Minibinder designs against a thioesterase

The target is a thioesterase from unclassified Rhodospirillaceae.

Target sequence: MTKSIETFRGGVFPWEIDIMGHMNVRHYTAKYDDATLQLFGALGLTVAYFKEQDRGMAAVQQNTTYGRELLAGDLIEIKSEILEAGERKIKFLHRMYECLGGDEASTCEITGVHIDRTLRRSTPFPAYIRDKALELSKE

Starting binder sequence: DPERLRFAGFSKRELRQFLRQFAMELREYLRMNPRFYRRIRRALGLTDADFDGLSRKELLEVYYRYNERQYGNPSNFFRIFREFLQ

The two are predicted to dock like this:
Amino acid sequence: MTKSIETFRGGVFPWEIDIMGHMNVRHYTAKYDDATLQLFGALGLTVAYFKEQDRGMAAVQQNTTYGRELLAGDLIEIKSEILEAGERKIKFLHRMYECLGGDEASTCEITGVHIDRTLRRSTPFPAYIRDKALELSKE
Amino acid sequence: DPERLRFAGFSKRELRQFLRQFAMELREYLRMNPRFYRRIRRALGLTDADFDGLSRKELLEVYYRYNERQYGNPSNFFRIFREFLQ
């Protein structure tokens, strides 16, 4: 059924609109970045964790689809799910909905790699984070 | 209930807060972006004086008319704002 969690709620504002009257691609990306941080928080990958453990997450692949245009004044939400949970990486999916009509306006699939910032290479997730990611990846 | 709106996770209070925020942000954006401000004025045949002193509701109506004129398909949320700003 669903293992998705809400990772963003907001609206589309006038400064986010291009000359064609639609939300610009960069603002989809900005909202997906916010959703990613929220999803990371749910896994324990918080700002405090990254700073204290000297860790990071690096996006190594992103695939975005744009299904319908979004207009100034639209209310949106993003629901996110873990698709795959690996030792050193996670693949996750953001689905962006226009709230009034319920339409899926866009999706963003991301593969993120857990980084040791001192060594500048991938490193395994701590067990408690990996376990949480596996838990969220179940149907 | 005719006052209830089916927005995923948004209450009527949250929708009113969004409308107030939208109007406030729009007013600020117009001040900071003269090209955008002129585009709206010209599209609607308005003067600087017509824009001065607009209430929140009036500003949202102007923006709704602009979107309707320029794009033909303004957000359905603007149709709802009238119910929440009265």

All structures and binding outcomes here are computational predictions, and none comes from an assay.

The first design makes the swap F78L in helix 4 of the binder, and predicted binding is essentially unchanged. F78 rests against target G73, while the smaller leucine makes no lasting contact with the target, so that ring contact appears dispensable. The starting binder remains the reference, the best design so far, on which each new design is built.

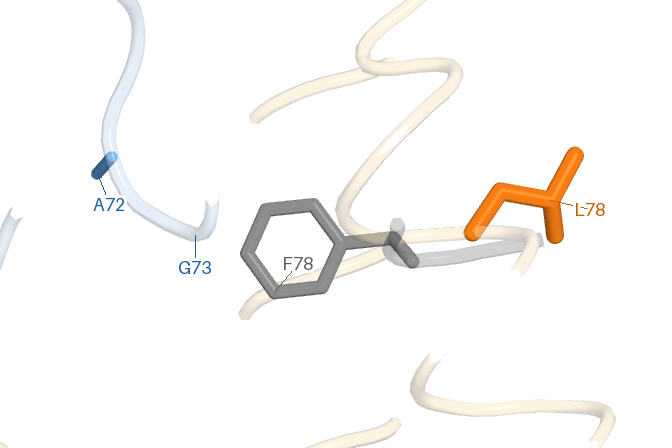
F78L beside target A72 and G73, with the old side chain in gray, the new one in orange and target residues in blue. In every panel, a dashed line is a polar contact in that particular model; only those that persist from model to model count as bonds in the text.

With F10W+N67Q, predicted affinity rises. In the loop before helix 1, tryptophan keeps the phenylalanine's contacts with target R9, L75 and C99 and extends to G10. On helix 3, N67 has no steady partner, but glutamine, one methylene longer, hydrogen bonds to the backbone of target A72. Either the broader ring or the longer reach could account for the gain. Both swaps enter the reference.

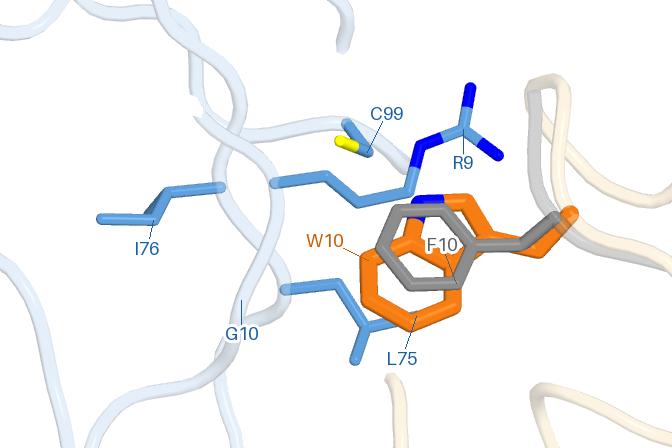
F10W with target R9, G10, L75, I76 and C99.

Q67V+Y71N, both on helix 3, is strongly disfavored by the calculation. Valine cannot form Q67's hydrogen bond, and asparagine lacks the ring that Y71 lays on target M20 and G21. These are plausible losses, but the complex cannot be modelled reliably enough to show the new contacts.

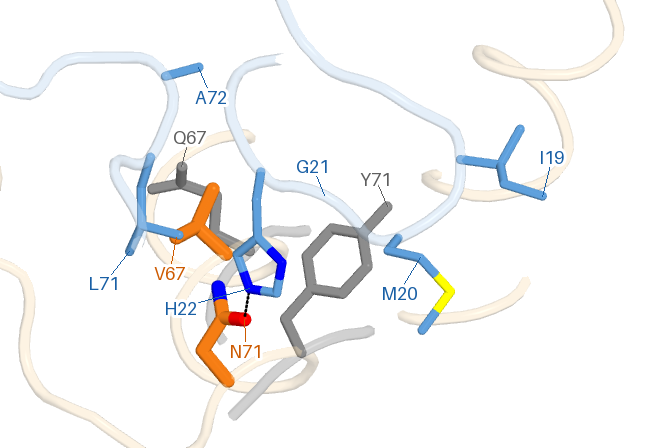
Q67V+Y71N near target M20, G21 and A72.

Predicted binding is weaker for G9R+F77A. The binder's loop residue G9 hydrogen bonds through its backbone to target R9. Arginine instead forms salt bridges with target E6 and E77, but brings its positive charge close to target R9 and K79. On helix 4, alanine only grazes target G73 and L75, which F77 covers. Repulsion, lost packing or both may outweigh the salt bridges.

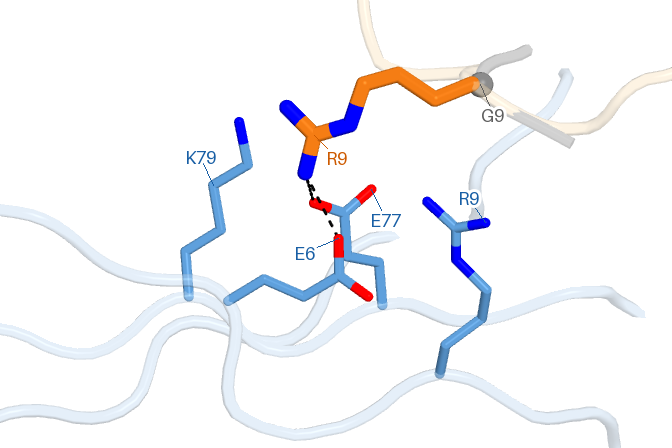
G9R among target E6, R9, E77 and K79.

Y63W+F78Q is computed to be unfavorable. On helix 3, Y63 sits against target P14 and A72, whereas the larger tryptophan meets I17 and A72. Binder Y29 also leaves target P14, and Q78 gives up the contact with target G73. Uncovering the proline may be costly, though the glutamine could share the blame.

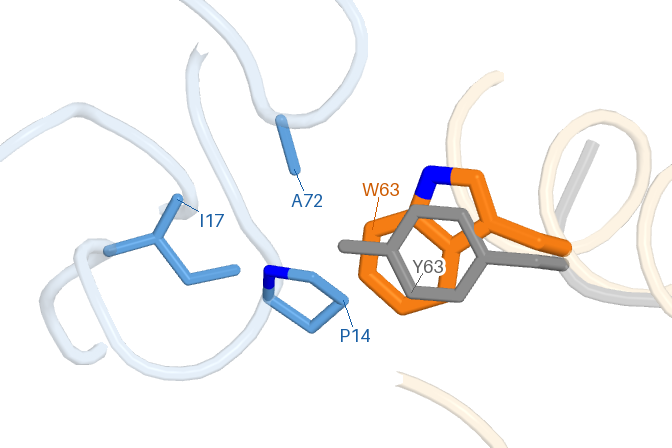
Y63W with target P14, I17 and A72.

The loop swap N73Q leaves predicted affinity about level. Both amides merely brush target L71, so the extra length finds little use. Binder F77 picks up a contact with target L100, to no clear benefit, and the reference keeps N73.

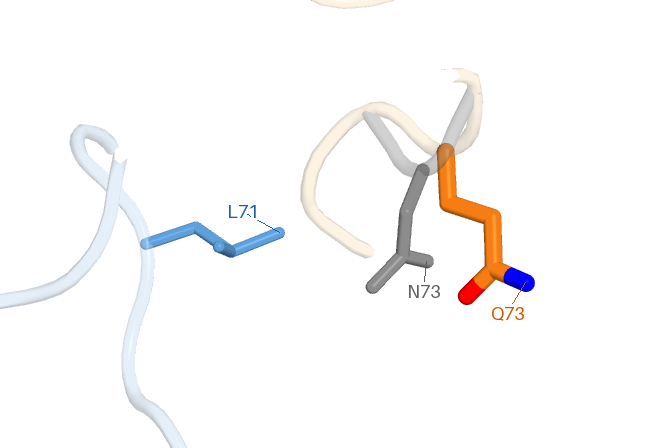
N73Q beside target L71.

N76E, on helix 4, is neither favored nor disfavored by the calculation. Asparagine leans on target L100 and glutamate hardly reaches it, suggesting that this contact contributes little. The swap is not kept.

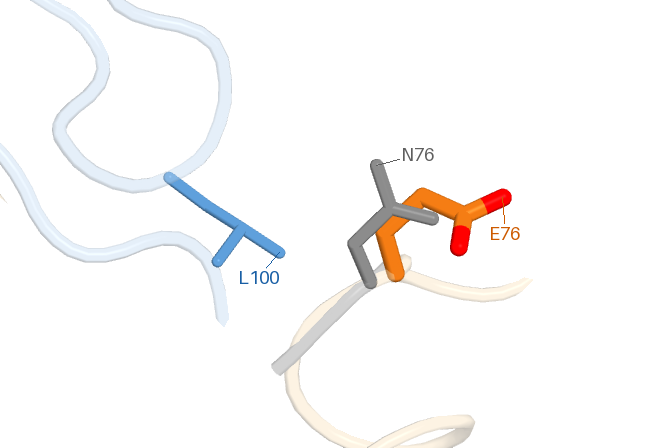
N76E beside target L100.

For R6L+F78Y, predicted affinity falls. The loop residue R6 has no steady target contact, and leucine only skims target C99 and L100. Tyrosine at 78 loses the contact with target G73, but leucine there loses it without penalty, so the added hydroxyl or the swap at 6 is a likelier cause.

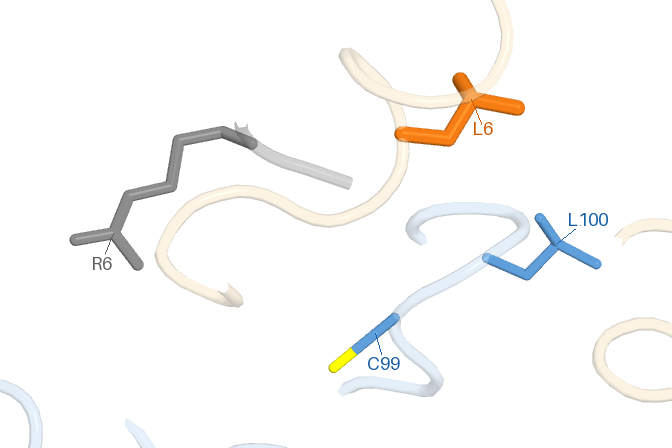
R6L near target C99 and L100, with the old binder superimposed on the new pose.

F22D+N76L makes predicted binding much weaker, and no dependable bound structure emerges. F22, on helix 1, normally nestles against target F13, P14, A72 and G73, a largely nonpolar patch ill suited to a small, charged aspartate. That is the probable cause, although the leucine replacing N76 beside target L100 is not tested alone.

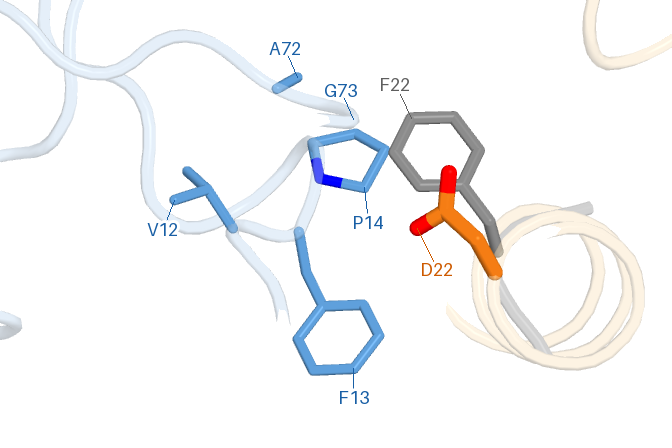
F22D with target V12, F13, P14, A72 and G73.

The helix 1 swap L26I is computed to be highly unfavorable. Leucine packs against target P14, but isoleucine scarcely meets it, and a new contact between binder E25 and target W15 does not compensate. The two side chains are isomers, so shape seems decisive: branching next to the backbone may spoil the fit to the proline or strain the helix.

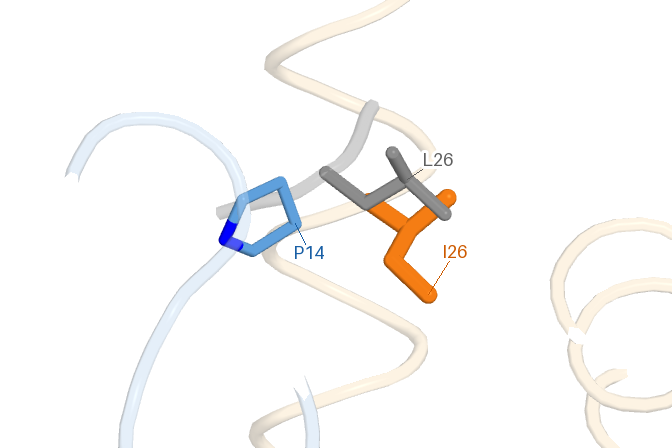
L26I beside target P14.

The calculation disfavors E14K+E25D, both on helix 1. Lysine reverses the charge of E14 and loses its salt bridge to target R9, while D25 keeps the contact with target F13 and adds W15. Elsewhere, binder W10 leaves target C99, binder A8 gains a backbone hydrogen bond to target R9, and binder N76 meets target E98. The broken salt bridge is a likely cost, though it is not isolated.

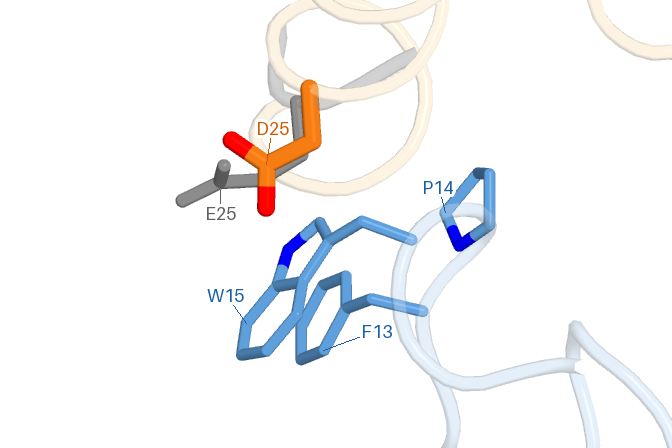
E25D with target F13, P14 and W15.

With E25F alone, predicted binding is weaker. Glutamate lies against target F13, and phenylalanine touches both F13 and W15. A ring beside two aromatic residues looks like a good match, so the contacts do not explain the decline.

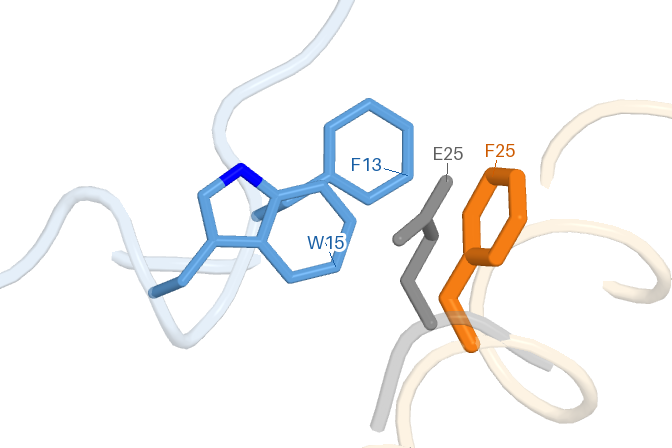
E25F beside target F13 and W15.

F78N lowers predicted affinity. Asparagine loses the contact with target G73, while binder E25 gains one with target W15 and binder R79 with target L100. Leucine is tolerated here, but every design with a polar group at 78 fares worse. The position may need nonpolar character, perhaps for the binder's own packing.

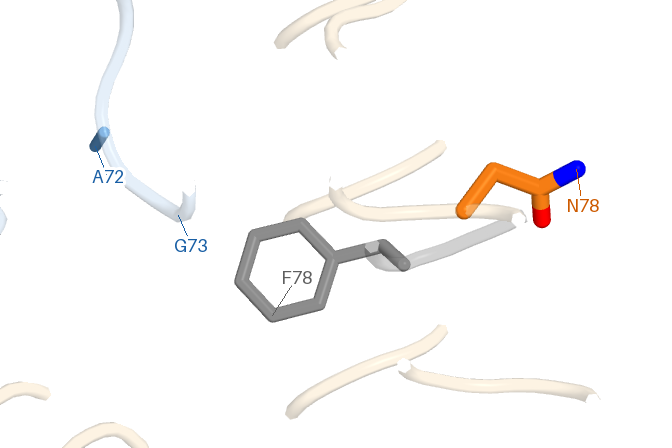
F78N near target A72 and G73.

Q67W+Y71T is disfavored by the calculation. Tryptophan gives up the hydrogen bond to target A72 and takes over Y71's place against target M20 and G21, while threonine only grazes target M20 and H22. Binder E25 again meets target W15. One large ring apparently cannot replace the glutamine and tyrosine together.

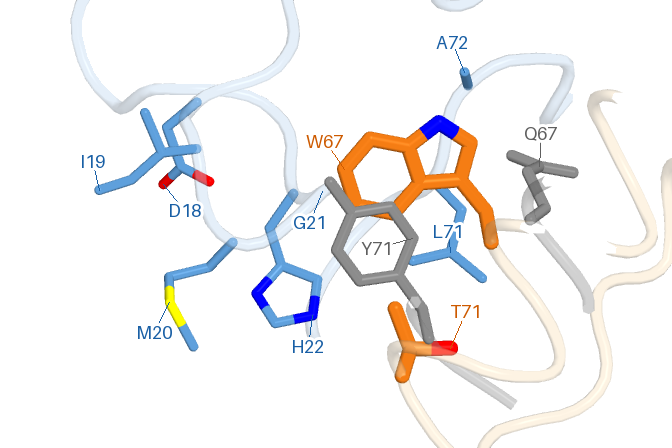
Q67W+Y71T with target M20, G21, H22 and A72.

Predicted affinity falls steeply with F7Y+F22Y. The loop residue at 7 goes from no steady contact to brushing target C99. Y22 hydrogen bonds to the backbone of target V12 and G73 and packs against V12, F13 and P14, but no longer against A72 and G73. Binder Q21 and Y29 come off target F13 and P14 respectively, while binder F18, E25 and F36 gain contacts. The hydroxyl at 22 may unsettle a snug nonpolar fit, though F7Y could contribute.

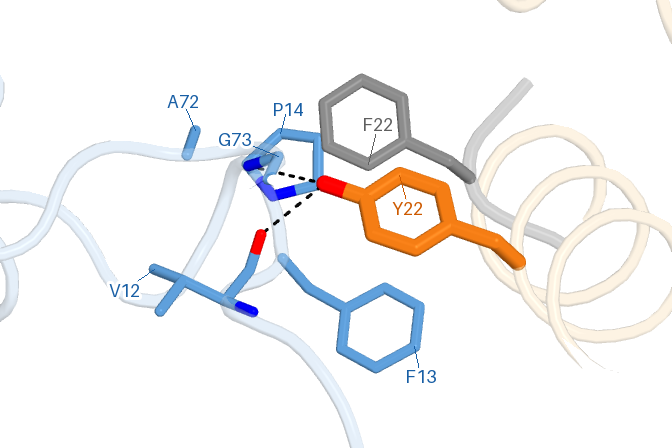
F22Y with target V12, F13, P14, A72 and G73.

S75D, in the loop before helix 4, is strongly disfavored by the calculation. Serine fits against target G73 and hydrogen bonds to target D74. Aspartate would put a larger, negative group next to that acidic residue, but the modelled complex is too uncertain to confirm a clash.

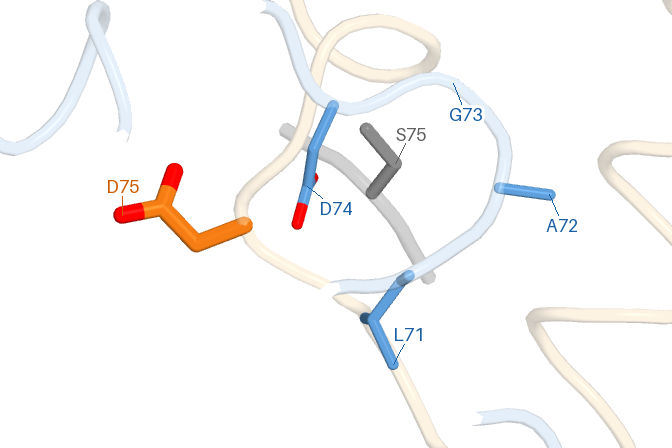
S75D near target L71, A72, G73 and D74, with the variant superimposed on the earlier design's pose.

Predicted binding is also much weaker with S75N. The neutral amide keeps none of serine's contacts, and binder Y29 loses target P14. Charge alone therefore cannot explain both results at 75, and the site probably calls for serine's small size and short hydroxyl.

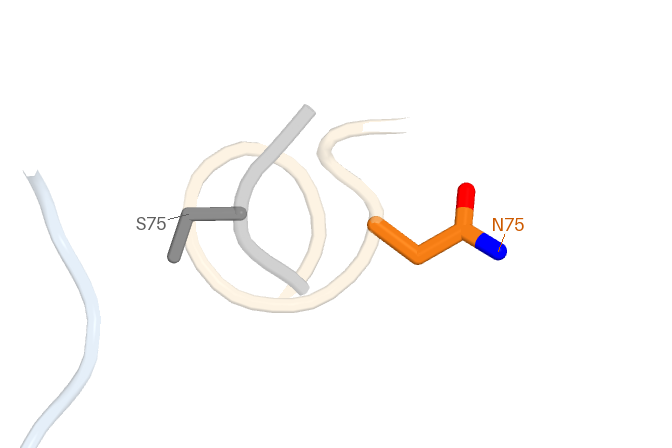
S75N, with the old binder superimposed on the new pose and no target residue close enough to draw.

With the loop swap A49V, predicted binding is stronger. Neither alanine nor valine has a steady target contact, yet binder S75 now packs against target D74 and binder N76 against target E98. The effect is presumably indirect, perhaps a change in how the binder settles, and the contacts do not reveal its route. V49 joins the reference.

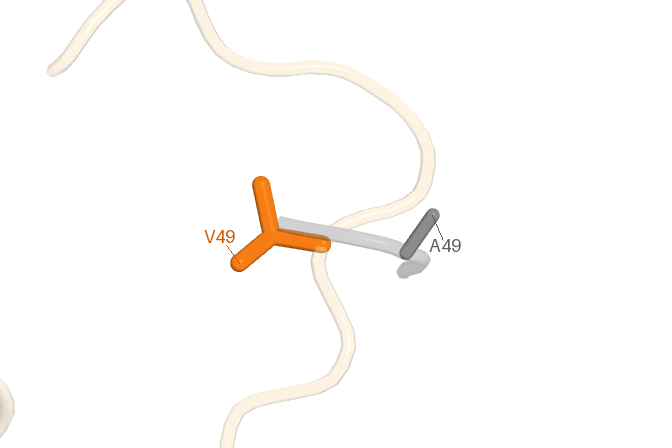
A49V, with no target residue close enough to draw.

L19F, on helix 1, is computed to be very unfavorable. Neither side chain engages the target, but the contacts around binder S75 shift. It gains hydrogen bonds to target D74, including its backbone, while losing its packing there and its bond to the backbone of target A72. Binder N76 also loses a backbone hydrogen bond to target D74. The bulkier ring may distort the binder from within.

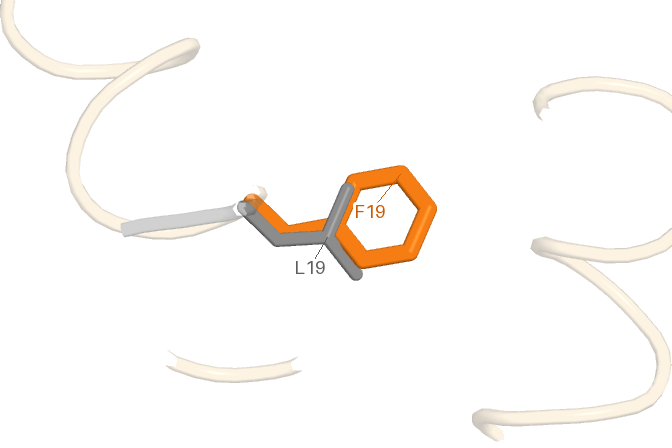
L19F, with no target residue close enough to draw.

The best design overall carries F10W+A49V+N67Q. Its predicted binding is much stronger than that of the starting binder, and its interface is modelled with confidence.

Final binder sequence: DPERLRFAGWSKRELRQFLRQFAMELREYLRMNPRFYRRIRRALGLTDVDFDGLSRKELLEVYYRYQERQYGNPSNFFRIFREFLQ

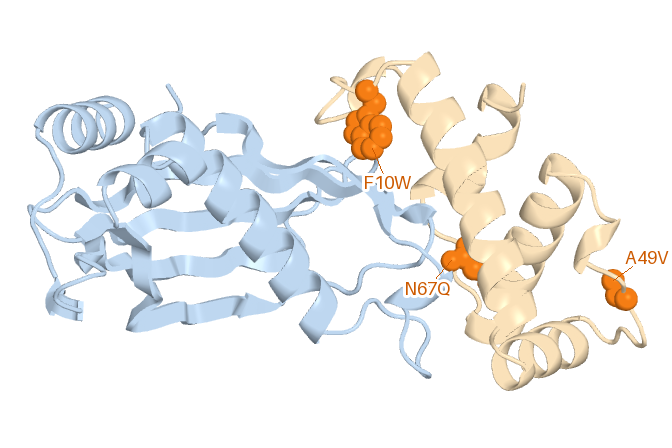
The final complex, with the target in pale blue, the binder in pale orange and side chains that differ from the start as orange spheres.

Against this target, the predictions favor closely fitted nonpolar side chains over target F13, P14, A72, G73 and L75. Binder F18, F22, L26, Y29, Y63 and F77 supply most of that cover, with leucine clearly preferred to isoleucine at 26, though F18 and Y29 are never varied. Around them, the favored design has a broad ring at 10 against target R9 and L75, an acid at 14 facing target R9, glutamine at 67 reaching the backbone of target A72, tyrosine at 71 on target M20 and G21, and a small serine at 75 beside target D74. Support for positions 10, 14, 22, 63, 67, 71 and 77 comes from paired swaps.

The calculations argue against polar groups at 22 or 78, larger polar side chains at 75, and phenylalanine at 19 or 25, while tolerating modest changes at 73 and 76. Extra contacts alone do not ensure stronger predicted binding, and residues away from the interface also matter, as the preference for L19 and V49 shows.